# Changing a nanobody against a phage Holliday junction resolvase

The target is a phage Holliday junction resolvase from Bacillales incertae sedis, possibly one domain of it: MKTFAGTIRFFVEGVPVPKARPRVVRRPNGSAYAYTPKRTREWEELIAWVARQKIEKPFEGPVRMELTFFLPRPKNGKSPFPVHRFDADNLGKSAIDALNGVAVVDDGQIVELIIRKRYGDPAGVKIEIEAL

The starting nanobody, numbered sequentially rather than by an antibody scheme: QVKLQESGGGLVQPGGSLRLSCASSVPLSSINANGWYRQAPGKQRELVAGILSSGNTEYADSVKGRFTISRDDAKNTVFLQMNSLTTEDTAVYYCNAFVFSGGRSEEYWGQGTQVTVSS

The two are predicted to dock like this:
Amino acid sequence: MKTFAGTIRFFVEGVPVPKARPRVVRRPNGSAYAYTPKRTREWEELIAWVARQKIEKPFEGPVRMELTFFLPRPKNGKSPFPVHRFDADNLGKSAIDALNGVAVVDDGQIVELIIRKRYGDPAGVKIEIEAL
Amino acid sequence: QVKLQESGGGLVQPGGSLRLSCASSVPLSSINANGWYRQAPGKQRELVAGILSSGNTEYADSVKGRFTISRDDAKNTVFLQMNSLTTEDTAVYYCNAFVFSGGRSEEYWGQGTQVTVSS
């Protein structure tokens, strides 16, 4: 089986937000529902919007995905890596959920995944998707 | 399903203004982003302006400073104010709604409205 070459790279500017647990809220009638916190929703919406502008058709086959998150450096932060900030897997989950249905048909297509945390200015995420 | 209906297109002279409207069949609060796209004869459809539910906006370089996108949640309507029009703005303009829920996304398009800038 032949693979088709294709790589898309783009950057989404904004302070990265990790995937948060959905909150459960009770309605006045006693029923419950779940919702995604506003910051997580807005970050995912931004990623999805930017991806939609860069990608006309979702990748349909297996992909390698690389996600590099650039976090703001705190004052007096001297570590070369942001070891005291958000878990890399939670940052990755938020971005992947945003890309699902936009950059890939289904996130099960991601057969190779690299997630990096770095300090950087501007804050954001560099996204690279390569057809395999 | 989200249904979108554009209006406000027409014929206008260079330097003129038009305001496009896009009525939504659902509350705008259920839509994550709205866009105006255009397609001139023989060209690919291109984003003109976008607005996220957060209020963040984006414009194509060719229209910055001349066009303004806005949302009116009370009217369930997205607007595109187009000022200082040139013949290069002649195109069919399409309204778009982008809905994102639970790691899935869907897009909905209007039928388009013709804008013709001609002296």
């Amino acid at each position: 089986m032949k693979t088709f070459a294709g790589t898309i790279r783009f950057f989404v500017e904004g302070v990265p937000v990790p995937k948060a647990r959905p909150r459960v809220v009770r309605r006045p009638n006693g029923s419950a529902y779940a919702y995604t916190p506003k910051r997580t929703r807005e970050w995912e919406e931004l990623i999805a919007w930017v991806a939609r502008q860069k990608i006309e058709k979702p990748f349909e086959g297996p992909v390698r995905m690389e996600l590099t998150f650039f976090l703001p450096r705190p004052k007096n932060g001297k570590s070369p890596f942001p070891v005291h900030r958000f878990d890399a897997d939670n940052l990755g989950k938020s971005a992947i959920d945003a890309l699902n249905g936009v950059a890939v048909v289904d996130d099960g297509q991601i057969v190779e995944l690299i997630i990096r945390k770095r300090y950087g200015d501007p804050a954001g995420v560099k996204i690279e998707i390569e057809a395999l | 399903q989200v249904k979108l209906q554009e209006s406000g297109g027409g014929l206008v002279q260079p330097g003129g203004s038009l305001r496009l409207s896009c009525a939504s069949s659902v509350p705008l609060s259920s839509i994550n982003a709205n866009g105006w796209y255009r397609q001139a004869p023989g060209k690919q459809r291109e984003l003109v302006a976008g607005i996220l539910s957060s209020g963040n906006t984006e414009y194509a370089d060719s229209v910055k400073g001349r066009f303004t996108i806005s949302r009116d949640d009370a009217k369930n309507t997205v607007f595109l104010q187009m000022n200082s029009l040139t013949t290069e703005d002649t195109a069919v303009y399409y309204c778009n709604a982008f809905v994102f829920s639970g790691g899935r996304s869907e897009e909905y398009w209007g039928q388009g409205t013709q804008v013709t800038v001609s002296s």

All structures and binding outcomes here are computed predictions, not measurements.

1. The first mutant combines S54G in CDR2 with F98G in CDR3, and is predicted to weaken binding greatly. In the starting design, binder Ser54 rests against target Glu42, and binder Phe98 against target Ala48 and Val102. Glycine removes both side chains and loosens the backbone. The mutant has no reliable pose, and either change could be responsible.

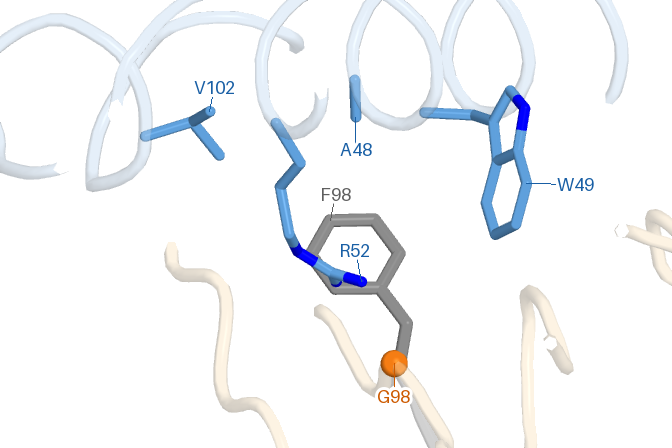
F98G near target Ala48, Trp49, Arg52 and Val102, with the old side chain gray, the new one orange and target residues blue. In every panel, a dashed line is a polar contact in that particular model; a bond that most other predictions lack is treated as absent in the text.

2. With S53N in CDR2 and G103R in CDR3, the nanobody is expected to be a far weaker binder. Its Ser53 hydrogen-bonds to target Glu45, and its Gly103 backbone to target Asn100. Larger side chains might disturb either bond, but the mutant cannot be placed with confidence, so the cause stays open.

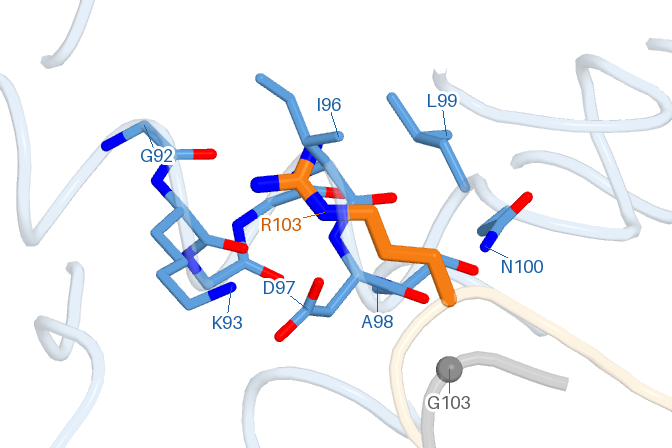
G103R beside target residues Gly92 to Asn100.

3. F98Y alone is predicted to be severely damaging. Tyrosine adds just a hydroxyl to the binder ring that lies against target Ala48 and Val102, yet no dependable pose remains. This nonpolar spot may lack room or a partner for the extra polar group.

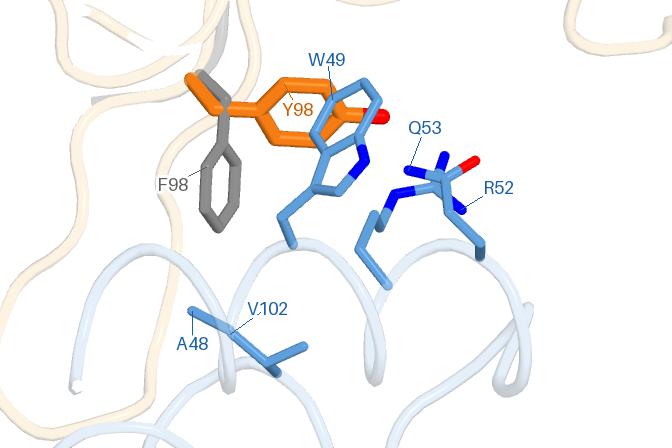
F98Y with target Ala48, Trp49, Arg52 and Val102.

4. F100H, in CDR3, is predicted to strengthen binding and becomes the incumbent. The binder's phenylalanine lay against target Glu44, Asp97 and Ala98. Histidine packs against target Ala48 and Ala98 and hydrogen-bonds to the backbone of Ala98 and Asn100, so a ring with polar nitrogens seems to suit this site better. Meanwhile, binder Phe98 trades target Val102 for Trp49, and binder Gly103 loses its backbone bond.

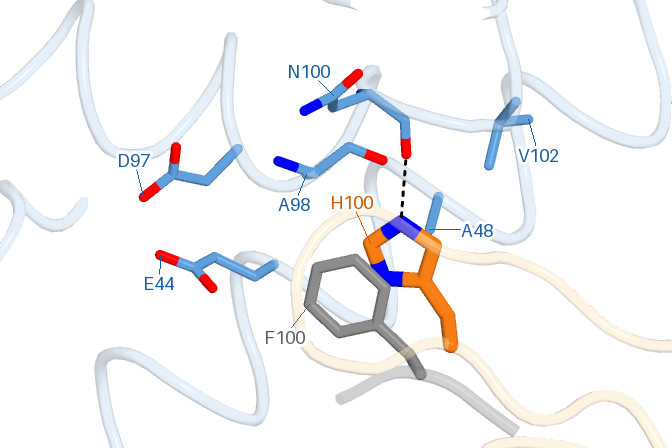
F100H among target Glu44, Ala48, Asp97, Ala98 and Asn100.

5. Next come G50E, L52H and S53W in CDR2, plus G103A. Together they are predicted to weaken binding sharply. In the incumbent, binder Gly50 grazes target Trp49, Leu52 packs against target Leu46 and Trp49, and Ser53 bonds to target Glu45. Putting charge and polarity beside that hydrophobic patch is a plausible problem, though no trustworthy pose emerges to separate the changes.

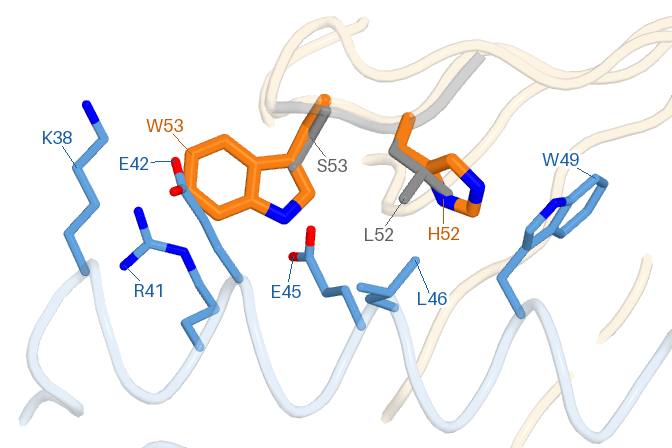
S53W and L52H near target Arg41, Glu45, Leu46 and Trp49.

6. A mutant carrying E58Y in CDR2 and F98L, G103T and S105G in CDR3 is expected to be a much weaker binder. It gives up the binder carboxylate that hydrogen-bonds to target Trp49 and the ring that lies across target Ala48, Trp49 and Arg52. The other two positions make only light contact. With the pose uncertain, no single change can be blamed.

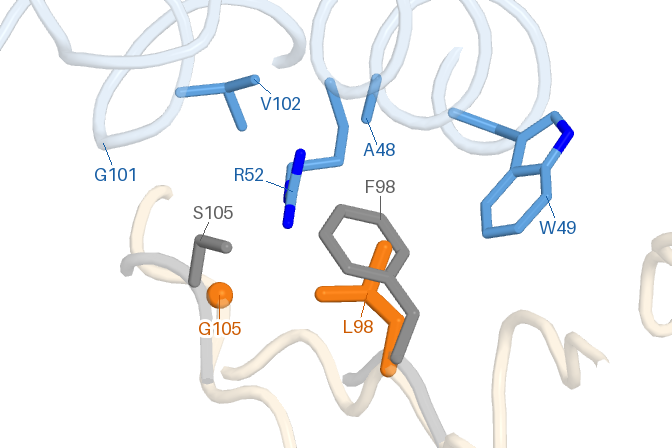
F98L and S105G with target Ala48, Trp49, Arg52, Gly101 and Val102.

7. N34T and G35S in CDR1, joined by S54R and S105R, are predicted to weaken binding. Binder Ser35 gains a hydrogen bond to target Trp49, while binder Glu58 loses its own and Thr34 has no steady contact. Binder Arg54 still meets target Glu42, and Arg105 reaches target Val102 and the backbone of Ile55 and Glu56. These new contacts do not explain the decline, though the exchange of partners at Trp49 may contribute.

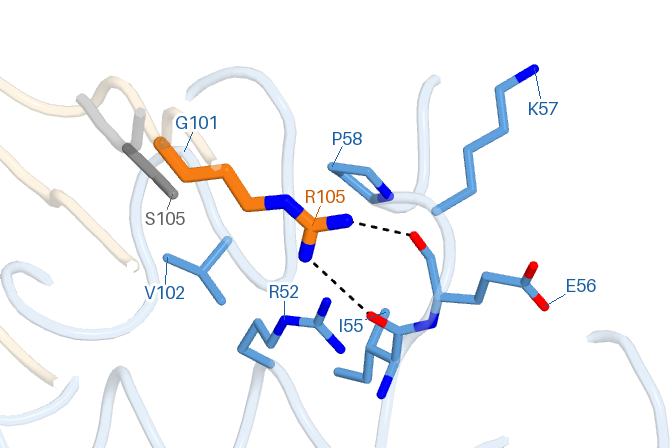
S105R near target Ile55, Glu56, Gly101 and Val102.

8. The pair G35F and G103K is predicted to be highly damaging. Both binder glycines only skim the target, Gly35 at Trp49 and Gly103 at Asn100 and Gly101. A phenyl ring might crowd Trp49, but that is a guess, since the mutant finds no convincing pose.

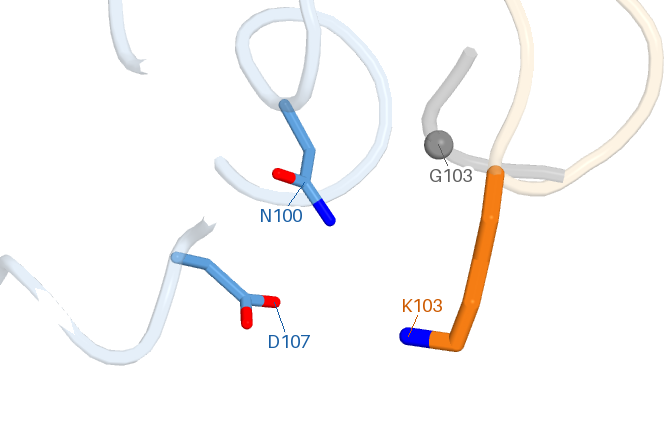
G103K beside target Asn100 and Asp107.

9. On its own, G103R is predicted to be tolerated, with no clear gain, so the incumbent stays. The binder's new arginine forms salt bridges with target Asp106 and Asp107, perhaps too exposed to water to add much. This casts suspicion on S53N in mutant 2, although that mutant also lacked binder His100.

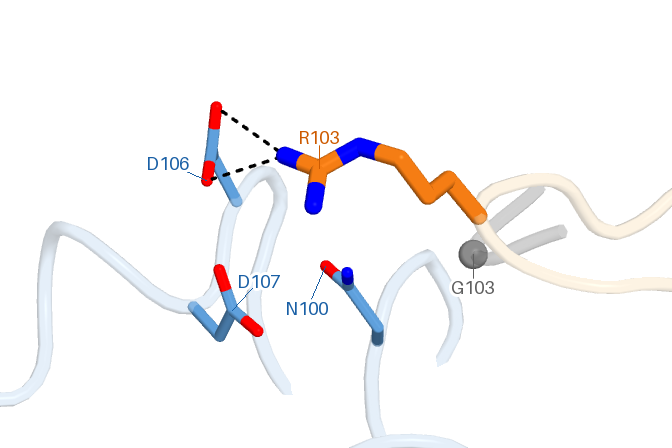
G103R with target Asn100, Asp106 and Asp107.

10. Two CDR2 changes, N56I and E58D, give what is expected to be a stronger binder, and both carry forward. Binder Asp58 keeps the hydrogen bond to target Trp49 and now packs against it too, while position 56 has no steady contact before or after. Binder Ser53 adds a bond to target Arg41, and Ser105 settles against target Gly101. The shorter acid may fit more snugly, but the changes are not tested separately.

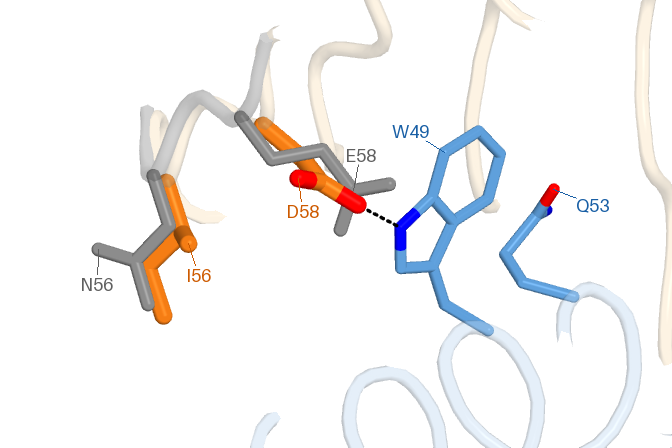
E58D and N56I with target Trp49 and Gln53.

11. Combining F98H with G103D is predicted to weaken binding drastically, and no reliable pose results. Histidine makes the binder's ring against target Ala48, Trp49 and Arg52 smaller and more polar. Aspartate puts a negative charge at a binder position within reach of target Asp106 and Asp107. Either could be costly.

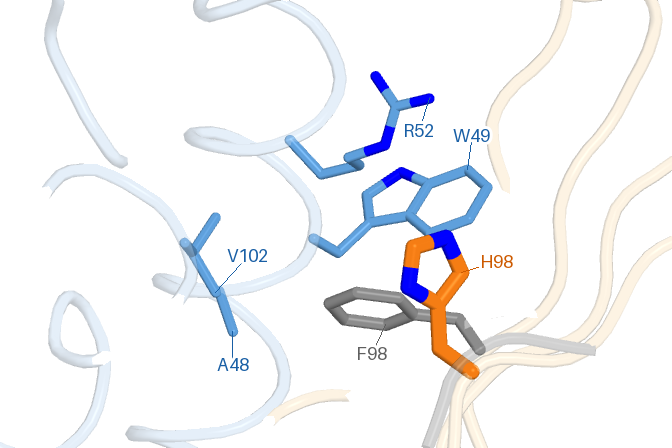
F98H near target Ala48, Trp49, Arg52 and Val102.

12. G103H is predicted to leave binding about the same and is not kept. Like the glycine before it, the histidine only brushes target Asn100. Nearby bonds reshuffle: binder His100 switches from the backbone of target Asn100 to that of Asp97, and the backbone of binder Gly102 picks up Asn100. The gains and losses appear to balance.

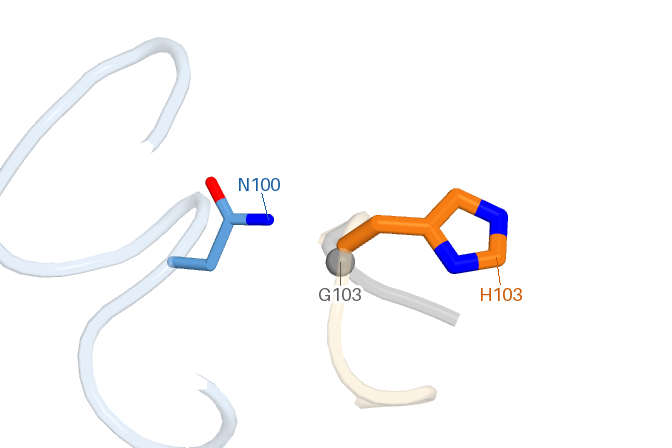
G103H beside target Asn100.

13. With N34E, G103D, S105G and E107G, the mutant is expected to be a far weaker binder. Removing the binder's Glu107 side chain forfeits a salt bridge with target Arg52, and Ser105 no longer has a side chain to lay against target Gly101. Two new acids also approach a surface with several of its own. The pose is too uncertain to tell these effects apart.

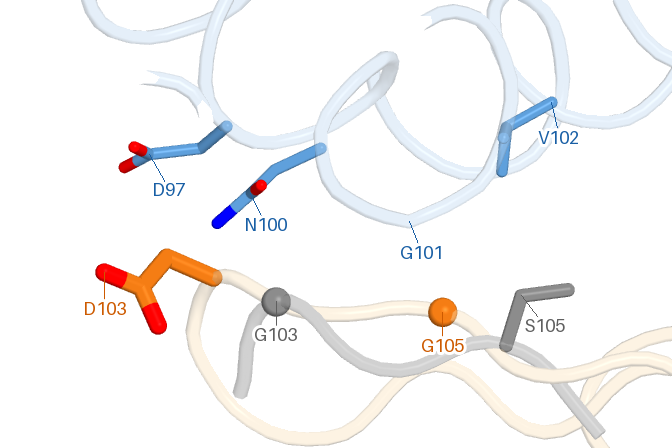
G103D and S105G near target Asp97, Asn100, Gly101 and Val102.

14. I31F and N32S in CDR1, together with S53R and G103R, are predicted to be advantageous, and this mutant becomes the incumbent. Binder Ser32 preserves asparagine's hydrogen bond to target Glu45, and position 31 still makes no steady contact. Binder Arg53 replaces hydrogen bonds to target Arg41 and Glu45 with a salt bridge to Glu45, packing against Arg41 despite their like charges. Binder Arg103 pairs with target Asp107, packs against Asn100 and bonds to it through the backbone. Binder Ser105 now hydrogen-bonds to the backbone of target Gly101. Charge pairing may help, but the credit belongs to the set.

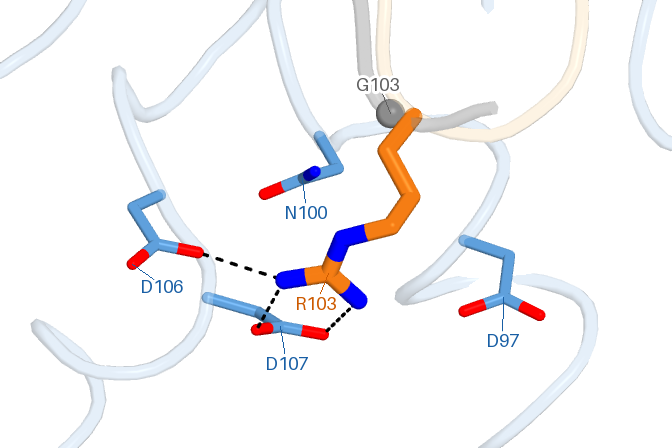
G103R among target Asp97, Asn100, Asp106 and Asp107.

15. R103Y is predicted to be tolerated but no better, so arginine stays. The binder loses its salt bridge to target Asp107 and its backbone bond to Asn100, leaving tyrosine in glancing contact. As in mutant 9, the salt bridge seems to count for little, which suggests that the gain in mutant 14 owes more to its other changes.

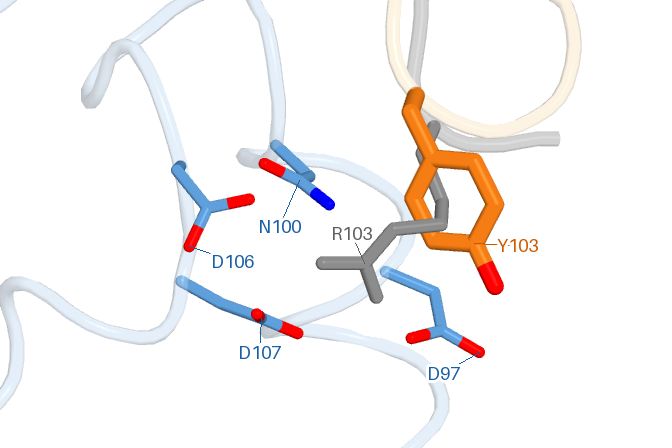
R103Y with target Asp97, Asn100, Asp106 and Asp107.

16. A33G, N34Y, L52R and G102A together are predicted to be very damaging. Binder Ala33 and Leu52 both pack against target Trp49, with Leu52 also covering Leu46. Deleting a methyl group and introducing a charge could spoil that hydrophobic fit, echoing mutant 5. Without a credible pose, the other two changes remain suspects as well.

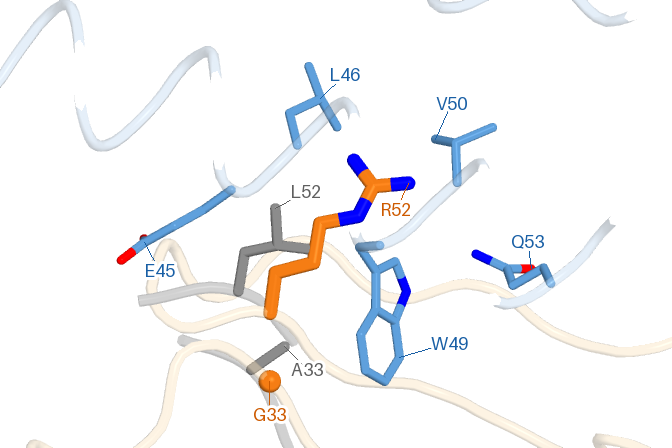
L52R and A33G near target Glu45, Leu46 and Trp49.

17. R53P with F98S is predicted to weaken binding and is set aside. Binder Pro53 touches target Glu45 but cannot form a salt bridge, and Ser98 merely grazes target Arg52 where phenylalanine also covered Ala48 and Trp49. Binder Ser32 and Arg103 lose their hydrogen bonds too. New contacts, including binder Ser105 with target Arg52, apparently fail to compensate. A pose survives, so the ring at 98 is not essential for docking in this model.

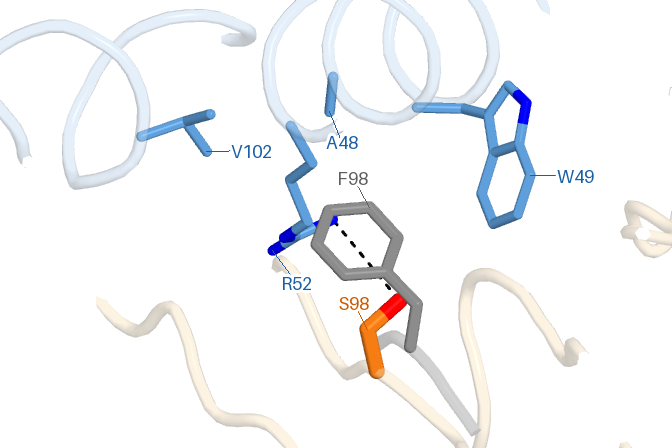
F98S with target Ala48, Trp49, Arg52 and Val102.

The best design overall is mutant 14, which carries I31F, N32S, S53R, N56I, E58D, F100H and G103R. Its interface is confidently modelled, and it is expected to be a far stronger binder than the start: QVKLQESGGGLVQPGGSLRLSCASSVPLSSFSANGWYRQAPGKQRELVAGILRSGITDYADSVKGRFTISRDDAKNTVFLQMNSLTTEDTAVYYCNAFVHSGRRSEEYWGQGTQVTVSS

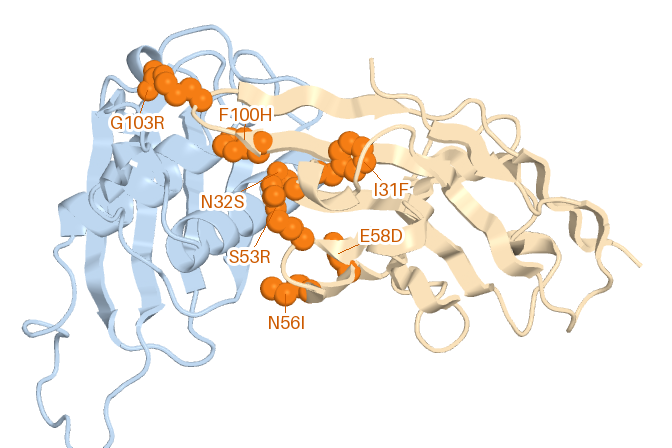
The final complex, with the target pale blue, the binder pale orange and the changed side chains as orange spheres.

The predictions favor a binder built around target Trp49, with nonpolar Ala33, Leu47, Leu52 and Phe98 against it and Asp58 supplying a hydrogen bond. Every mutant replacing binder Phe98 or Leu52 is predicted to be weaker, though only F98Y is tested alone. At binder position 100, they favor histidine over phenylalanine, probably because it both packs and bonds to the target backbone.

Around that core, the favored design meets charge with a polar partner: binder Ser32 and Arg53 at target Glu45, and binder Glu107 at target Arg52. Binder position 103 is permissive, with glycine, arginine, histidine and tyrosine faring similarly in the models. The predictions argue against tyrosine at binder position 98 and, less firmly because these come with other changes, against polar residues at 52, bulk at 35 or 50, aspartate at 103 and the loss of Glu107.